The surface that this nanobody covers on its target, a nucleotidyltransferase domain-containing protein from Bacteroides, includes a cluster of aspartates, a strand with accessible backbone, and the neighbouring loops and helices.

Target sequence: MKYGLEEQTLQTIFLIFGKYPEVEEVILYGSRAKGNFKPFSDIDITLKGKISPETLLSINCAFSESSLPYLFDISIFNDLNNQNLIDHINRWGKVIYTAASTDISANQP

Starting nanobody: QLQLVESGGGLVQAGGSMRLSCAASRNIINYRMGWHRQAPGKQRELVAKISSVNTLYADSVKGRFTISRDNTKNTVYLQMNSLKVEDTAVYYCAADRAAGEYDYWGQGTQVTVSS

Predicted structure:
């Protein structure tokens, strides 16, 4: 269990993002990244990469259809314009998934 | 700095329906929005939350209540169907962010379900 999430939950999250090569990094932030989460705290994620609005919509649909029992918040880091949020992500954010190469999907610890 | 104003509450018979509205004073696209309620003598409890991705409901309201949002109007709704006497409470709109900002709350709107 990492960030208060079961390993199966993390594997489902990684499987979804692995279908989208435009996603270069997945960054967890908020209470789960700071370590002050509750069992059903929201999952706050921001993405790095050249991610079109159409791809983000597809990602949102995939998470909505997953039936995972968590509220997700998914954004594109470079589209953020709230400086307090950007500062929080830079200070506390945890990279949980990285696109490694064209040949290998990275398994992250 | 974010102001939330609830409306749409009132008296309704059990089995009836009601829609609550929450108007926000500015853009809510980057906030998680939710409805909470507090019955007399009880602690405030989560009813429903919504993000840009999905929704989450308390078990007691699943299948009866629907949260939705209209970002162009900066408004969040709670459609309440098949109302029960135990749904009687003051309903509060809430907004939060993950970046350590304070939670924002409306003043509340009374919902009374009569048998």
């Amino acid at each position: 269990m990492k960030y208060g999430l079961e390993e199966q939950t993390l594997q489902t999250i990684f499987l979804i993002f692995g279908k989208y090569p435009e996603v270069e990094e997945v960054i967890l932030y908020g209470s789960r990244a700071k370590g002050n989460f509750k069992p059903f705290s929201d999952i706050d994620i921001t993405l790095k990469g050249k991610i079109s609005p159409e791809t983000l919509l597809s990602i949102n649909c995939a998470f909505s259809e997953s039936s995972l029992p968590y509220l997700f918040d998914i954004s594109i880091f470079n589209d953020l314009n709230n400086q307090n949020l950007i500062d929080h992500i830079n200070r506390w954010g945890k990279v949980i998934y990285t696109a490694a190469s064209t040949d290998i999907s990275a398994n992250q610890p | 700095q974010l102001q939330l104003v609830e409306s749409g509450g009132g008296l309704v018979q059990a089995g009836g329906s009601m829609r609550l509205s929450c108007a926000a004073s500015r853009n809510i696209i980057n906030y998680r929005m939710g409805w909470h309620r507090q019955a007399p003598g009880k602690q405030r409890e989560l009813v429903a939350k919504i993000s840009s991705v999905n929704t989450l409901y308390a078990d007691s309201v699943k299948g009866r209540f629907t949260i939705s949002r209209d970002n162009t109007k900066n408004t969040v709704y709670l459609q309440m169907n098949s109302l029960k006497v135990e749904d009687t409470a003051v309903y509060y709109c809430a907004a939060d962010r993950a970046a350590g900002e304070y939670d924002y709350w409306g003043q509340g709107t009374q919902v009374t379900v009569s048998s």

All structures and outcomes here are computed predictions, and none has been measured. Numbering is sequential along each chain and follows no antibody scheme.

At the start, the binder's R32 (CDR1) and K49 (CDR2) form salt bridges with the aspartates. CDR2 lies along target L71 and F72, while CDR3 reaches target Y29, L85 and H88. Each variant is made from the best binder so far, called the reference, and replaces it only by ranking better.

## Variant 1

Problem: What does R32→F + S51→K do to the starting design?

Solution: It ranks far worse, and no reliable pose is predicted. Phenylalanine cannot keep R32's salt bridges to target D42 and D44, while lysine may crowd the spot where S51 hydrogen-bonds to the target's F72 backbone. Either edit could be responsible.

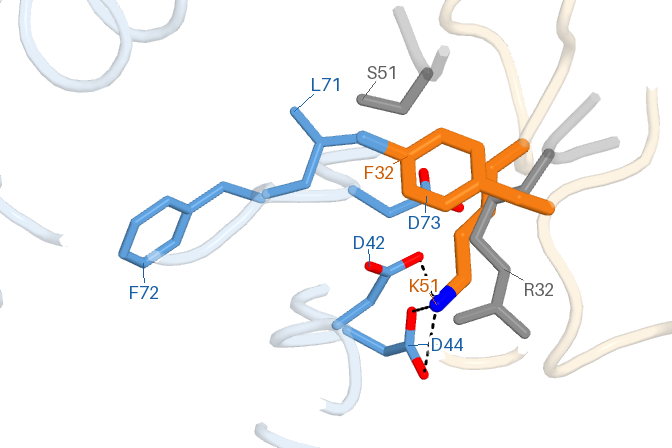
R32→F + S51→K near target D42, D44 and F72, with old side chains gray, new ones orange and target residues blue. Each close-up shows one of several predicted models, with close polar atoms joined by dashes; the text goes by what most predictions agree on, which may be fewer bonds.

## Variant 2

Problem: How does A99→Y in CDR3 fare?

Solution: It scores above the reference and is carried forward. Alanine touches the target's helical L85 and H88. Tyrosine keeps both, reaches target N84 and hydrogen-bonds to N82, suggesting that this site has room for a ring with a polar tip.

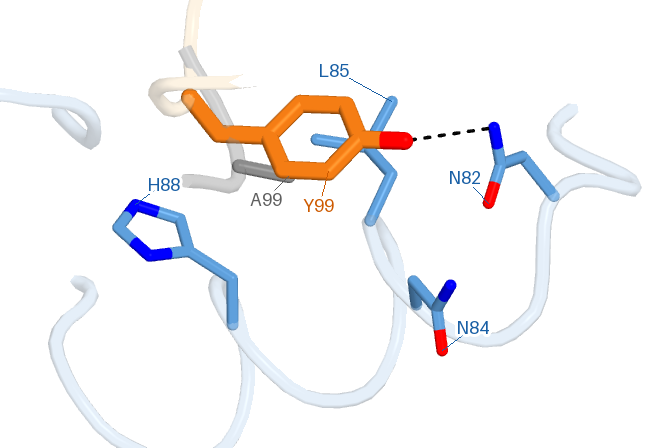
A99→Y beside target N82, N84, L85 and H88.

## Variant 3

Problem: What follows from V53→Y in CDR2?

Solution: The edit is predicted to destabilize the complex greatly. Valine sits against target N60, F72, D73 and I74. With tyrosine the binder's placement becomes uncertain, probably because the ring is too large for that space.

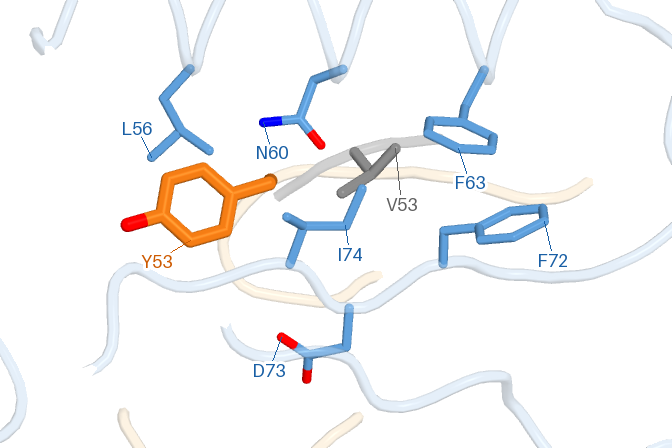
V53→Y among target N60, F72, D73 and I74.

## Variant 4

Problem: Where does R32→Y + L56→P rank?

Solution: It ranks far worse, without a dependable pose. Tyrosine removes the charge facing target D42 and D44. Proline replaces a leucine resting on target P69 and L71, and may also distort CDR2. The two effects cannot be separated.

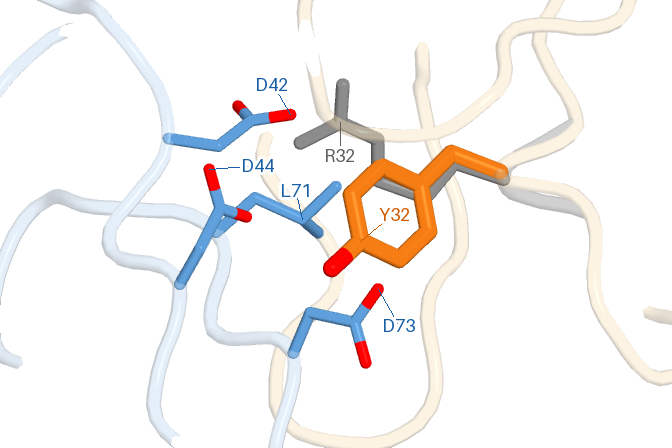
R32→Y laid onto the earlier pose, near target D42, D44 and L71.

## Variant 5

Problem: What is the effect of R32→K?

Solution: It is predicted to boost binding, and K32 joins the reference. Lysine retains the salt bridges to target D42 and D44 and the contact with L71, and also touches D73. A slimmer cation may fit more comfortably among these aspartates.

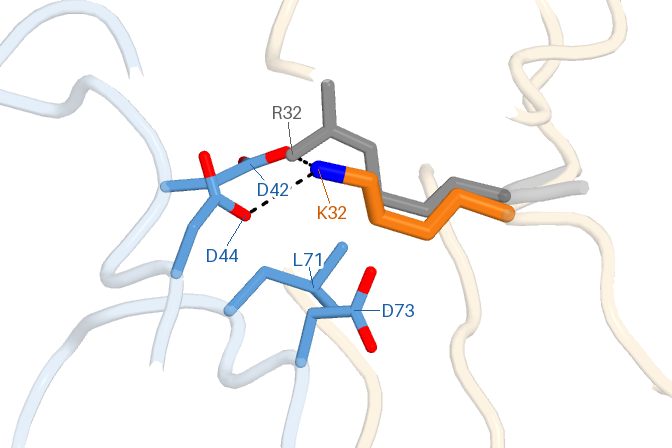
R32→K with target D42, D44, L71 and D73.

## Variant 6

Problem: How does S51→W compare with the reference?

Solution: It scores far below, with no settled binding position. Serine lies against target L71, close enough to hydrogen-bond to the F72 backbone. Tryptophan lacks the hydroxyl and probably pushes CDR2 off the strand.

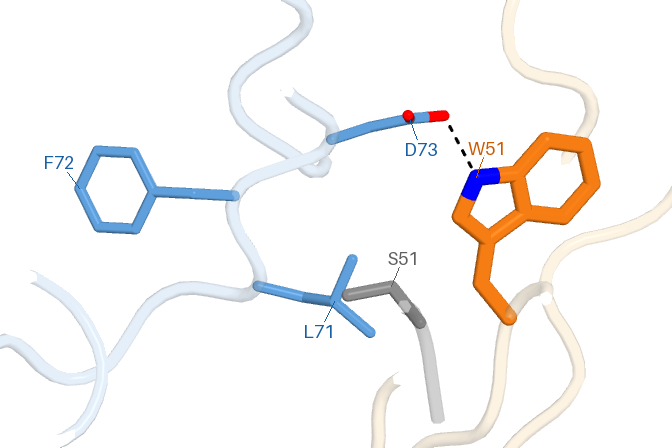
S51→W beside target L71, F72 and D73.

## Variant 7

Problem: What happens with N54→T + L56→W?

Solution: A much weaker binder is expected, and its pose is unresolved. N54 hydrogen-bonds to the backbone of target Y70 and F72, and L56 covers target P69, Y70 and L71. Threonine may be too short, tryptophan too bulky, or both.

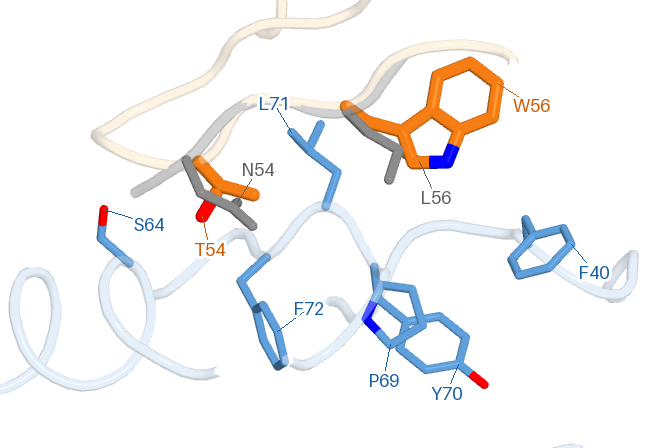
N54→T + L56→W laid onto the earlier pose, along target P69 to F72.

## Variant 8

Problem: What does K32→R + V53→G do?

Solution: The pair is predicted to diminish binding sharply, leaving no trustworthy pose. Arginine undoes an earlier gain, and glycine removes the side chain touching target N60, F72 and I74. Since earlier designs dock with R32, the glycine or the combination probably matters here.

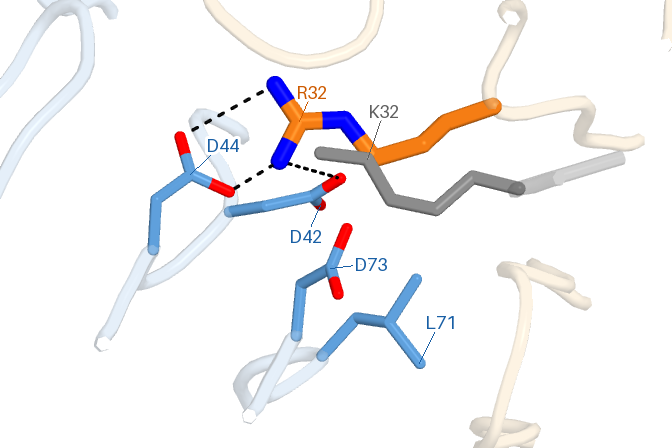
K32→R near target D42, D44, L71 and D73.

## Variant 9

Problem: How does K32→V + R97→Q fare?

Solution: It ranks far worse. Valine still touches target L71 and D73 but loses the salt bridges to D42 and D44. Binder position 97 only grazes target N82 before and after, so the lost salt bridges are the likelier cause, though neither edit is tested alone.

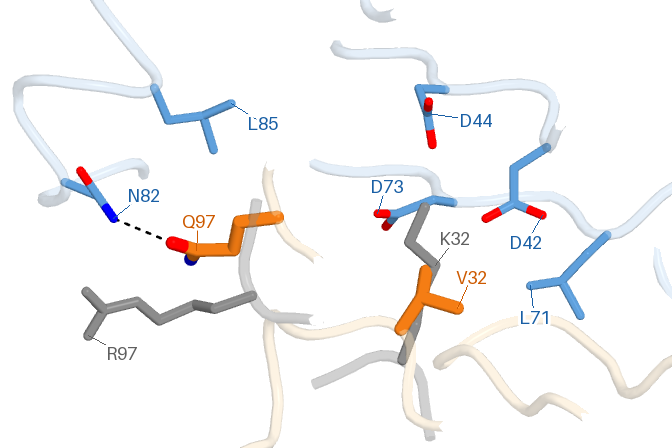
K32→V + R97→Q with target D42, D44, L71 and N82.

## Variant 10

Problem: What comes of T55→D in CDR2?

Solution: It scores below the reference. Both side chains merely brush target L71, but the binder's K32 loses its packing against target D42. Negative charge near an acidic surface may be unfavorable, although the local contacts do not establish this.

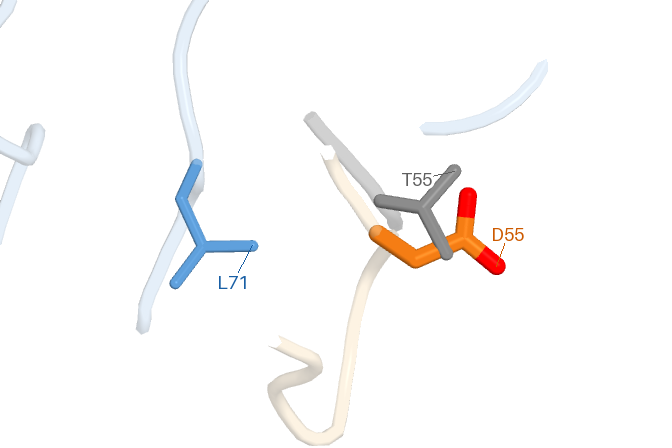
T55→D near target L71.

## Variant 11

Problem: What does K32→Y do on its own?

Solution: It is predicted to destabilize the complex severely, and no clear pose emerges. A neutral ring cannot replace lysine's salt bridges to target D42 and D44. This single edit supports the inference that binder position 32 needs a positive charge.

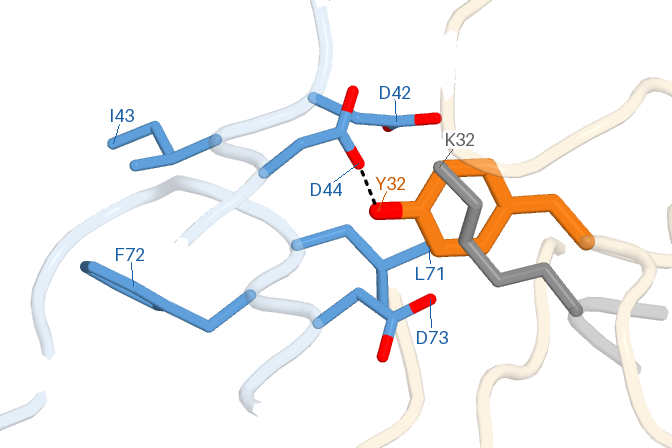
K32→Y among target D42, D44, L71 and D73.

## Variant 12

Problem: Where does N54→Y rank?

Solution: It ranks far worse, and the binder cannot be placed reliably. Asparagine fits against target S64 and L71 while bonding to the Y70 and F72 backbone. Tyrosine probably cannot reproduce that compact polar fit.

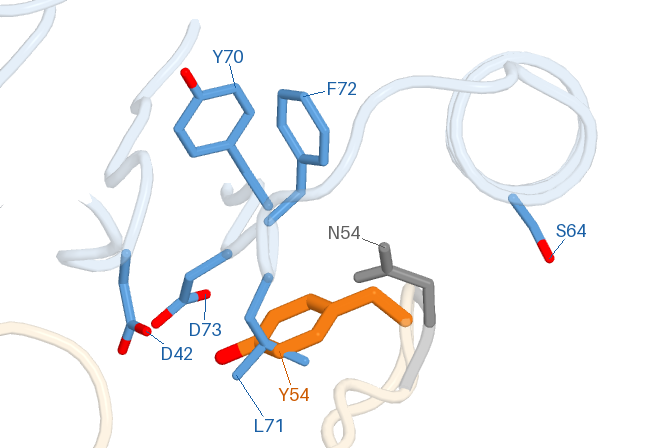
N54→Y laid onto the earlier pose, near target S64, Y70, L71 and F72.

## Variant 13

Problem: What is predicted for K49→W + I50→R?

Solution: This is expected to be a far weaker binder, with its docking in doubt. Tryptophan removes K49's salt bridge to target D42 and adds bulk beside L71. I50 hardly meets the target, but arginine there could disturb the nanobody's own packing, so either edit may contribute.

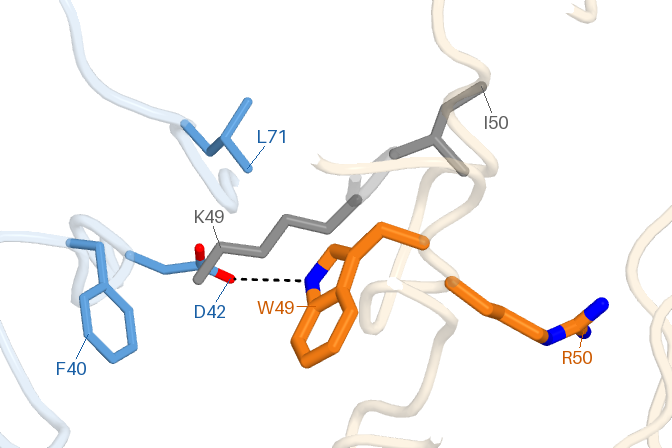
K49→W + I50→R near target F40, D42 and L71.

## Variant 14

Problem: How does S52→K + G100→D compare with the reference?

Solution: It ranks better and becomes the reference. Binder position 52 still only skims target N60, while position 100 gives up a marginal contact with target D44. Elsewhere, A98 gains packing against target D44, Y99 packs against and regains its hydrogen bond to target N82, and L56 leaves target Y70. The benefit may be an indirect adjustment of CDR3, but neither edit can be credited alone.

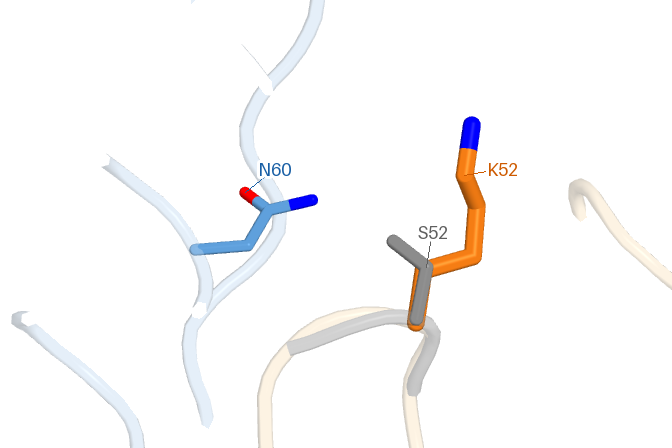
S52→K beside target N60.

## Variant 15

Problem: What results from K52→S + V53→G?

Solution: The pair is predicted to stabilize the complex, and both edits are kept. Position 52 shifts its faint contact from target N60 to D73 and I74, and glycine surrenders valine's packing against target N60, F72 and I74. The binder's S51 now touches target D73. Its N54 trades target S64, L71 and the Y70 backbone for packing and a hydrogen bond with N60.

Glycine may let CDR2 settle differently. It also appears in variant 8, which ranks far worse with R32 and G100, so its effect seems to depend on context.

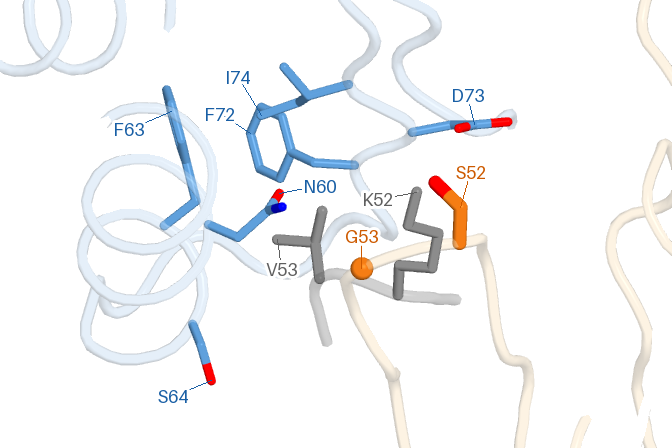
K52→S + V53→G near target N60, F72, D73 and I74.

## Variant 16

Problem: What does K49→Y + S51→F do?

Solution: It scores far below the reference and lacks a convincing pose. The rings remove both K49's charge, paired with target D42, and S51's hydroxyl, beside the target's F72 backbone. Either loss, or crowding around target L71, could explain this.

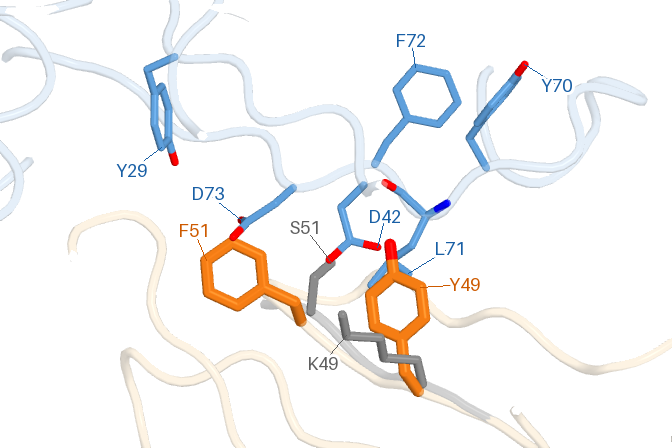
K49→Y + S51→F laid onto the earlier pose, near target D42, L71 and F72.

## Variant 17

Problem: How does S52→D fare?

Solution: It is predicted to diminish binding greatly, leaving the pose uncertain. Serine's light touch on target D73 and I74 hardly explains so large an effect. Repulsion between the new carboxylate and target D73 is a plausible cause.

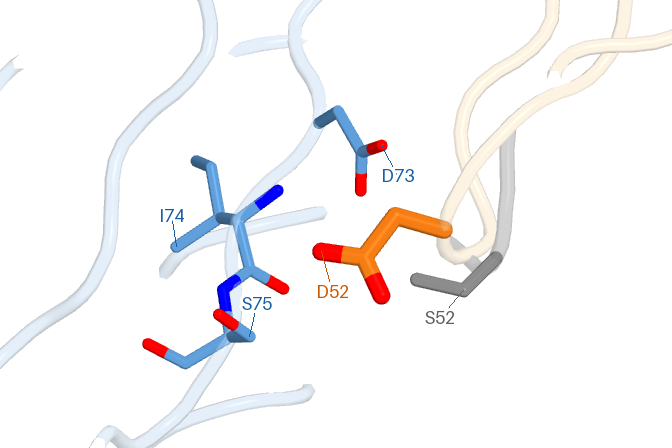
S52→D laid onto the earlier pose, beside target D73, I74 and S75.

## Variant 18

Problem: What follows from S51→D + Y99→V?

Solution: A much weaker binder is expected, with no well-defined placement. Aspartate brings negative charge to where S51 meets target D73 and the F72 backbone. Valine lacks Y99's reach across target N82, N84, L85 and H88. Their separate contributions are unknown.

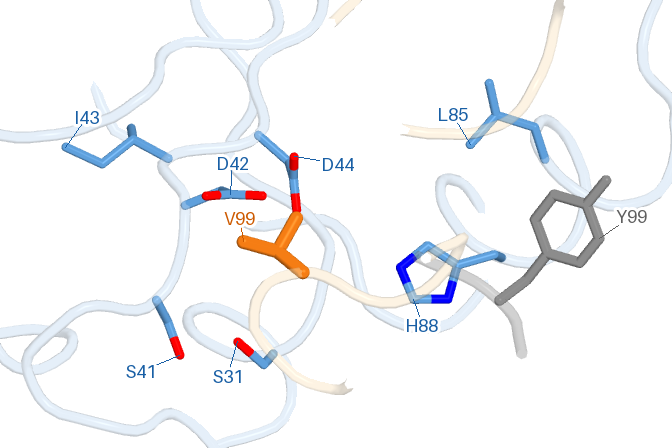
Y99→V laid onto the earlier pose, with target D44, L85 and H88.

## What the target wants

The best design is variant 15, which ranks far better than the start and carries R32→K + V53→G + A99→Y + G100→D.

Final nanobody: QLQLVESGGGLVQAGGSMRLSCAASRNIINYKMGWHRQAPGKQRELVAKISSGNTLYADSVKGRFTISRDNTKNTVYLQMNSLKVEDTAVYYCAADRAYDEYDYWGQGTQVTVSS

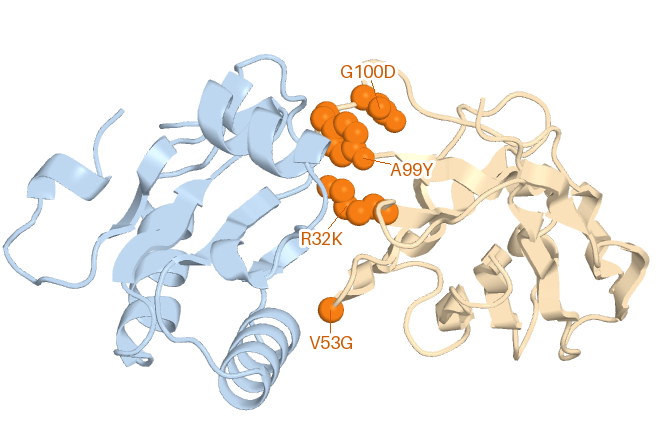
The final complex, with the target pale blue, the binder pale orange and side chains that differ from the start as orange spheres.

The predictions favor positive charge at binder positions 32 and 49. Both pair with target D42, and position 32, where lysine outranks arginine, also pairs with D44.

Along the target's strand, they favor the binder's compact, polar S51 and N54, which hydrogen-bond to the F72 backbone, with binder L56 covering target P69 to L71. In CDR3, they favor tyrosine at 99, spanning target N82, N84, L85 and H88. The binder's G53 and D100 are supported only in combination with other edits.

The predictions argue against neutral residues at binder position 32, aromatic bulk at 51, 53 or 54, and aspartate at 52 or 55. Rings at 49 and replacements of L56 also look unfavorable, although these appear only in paired edits.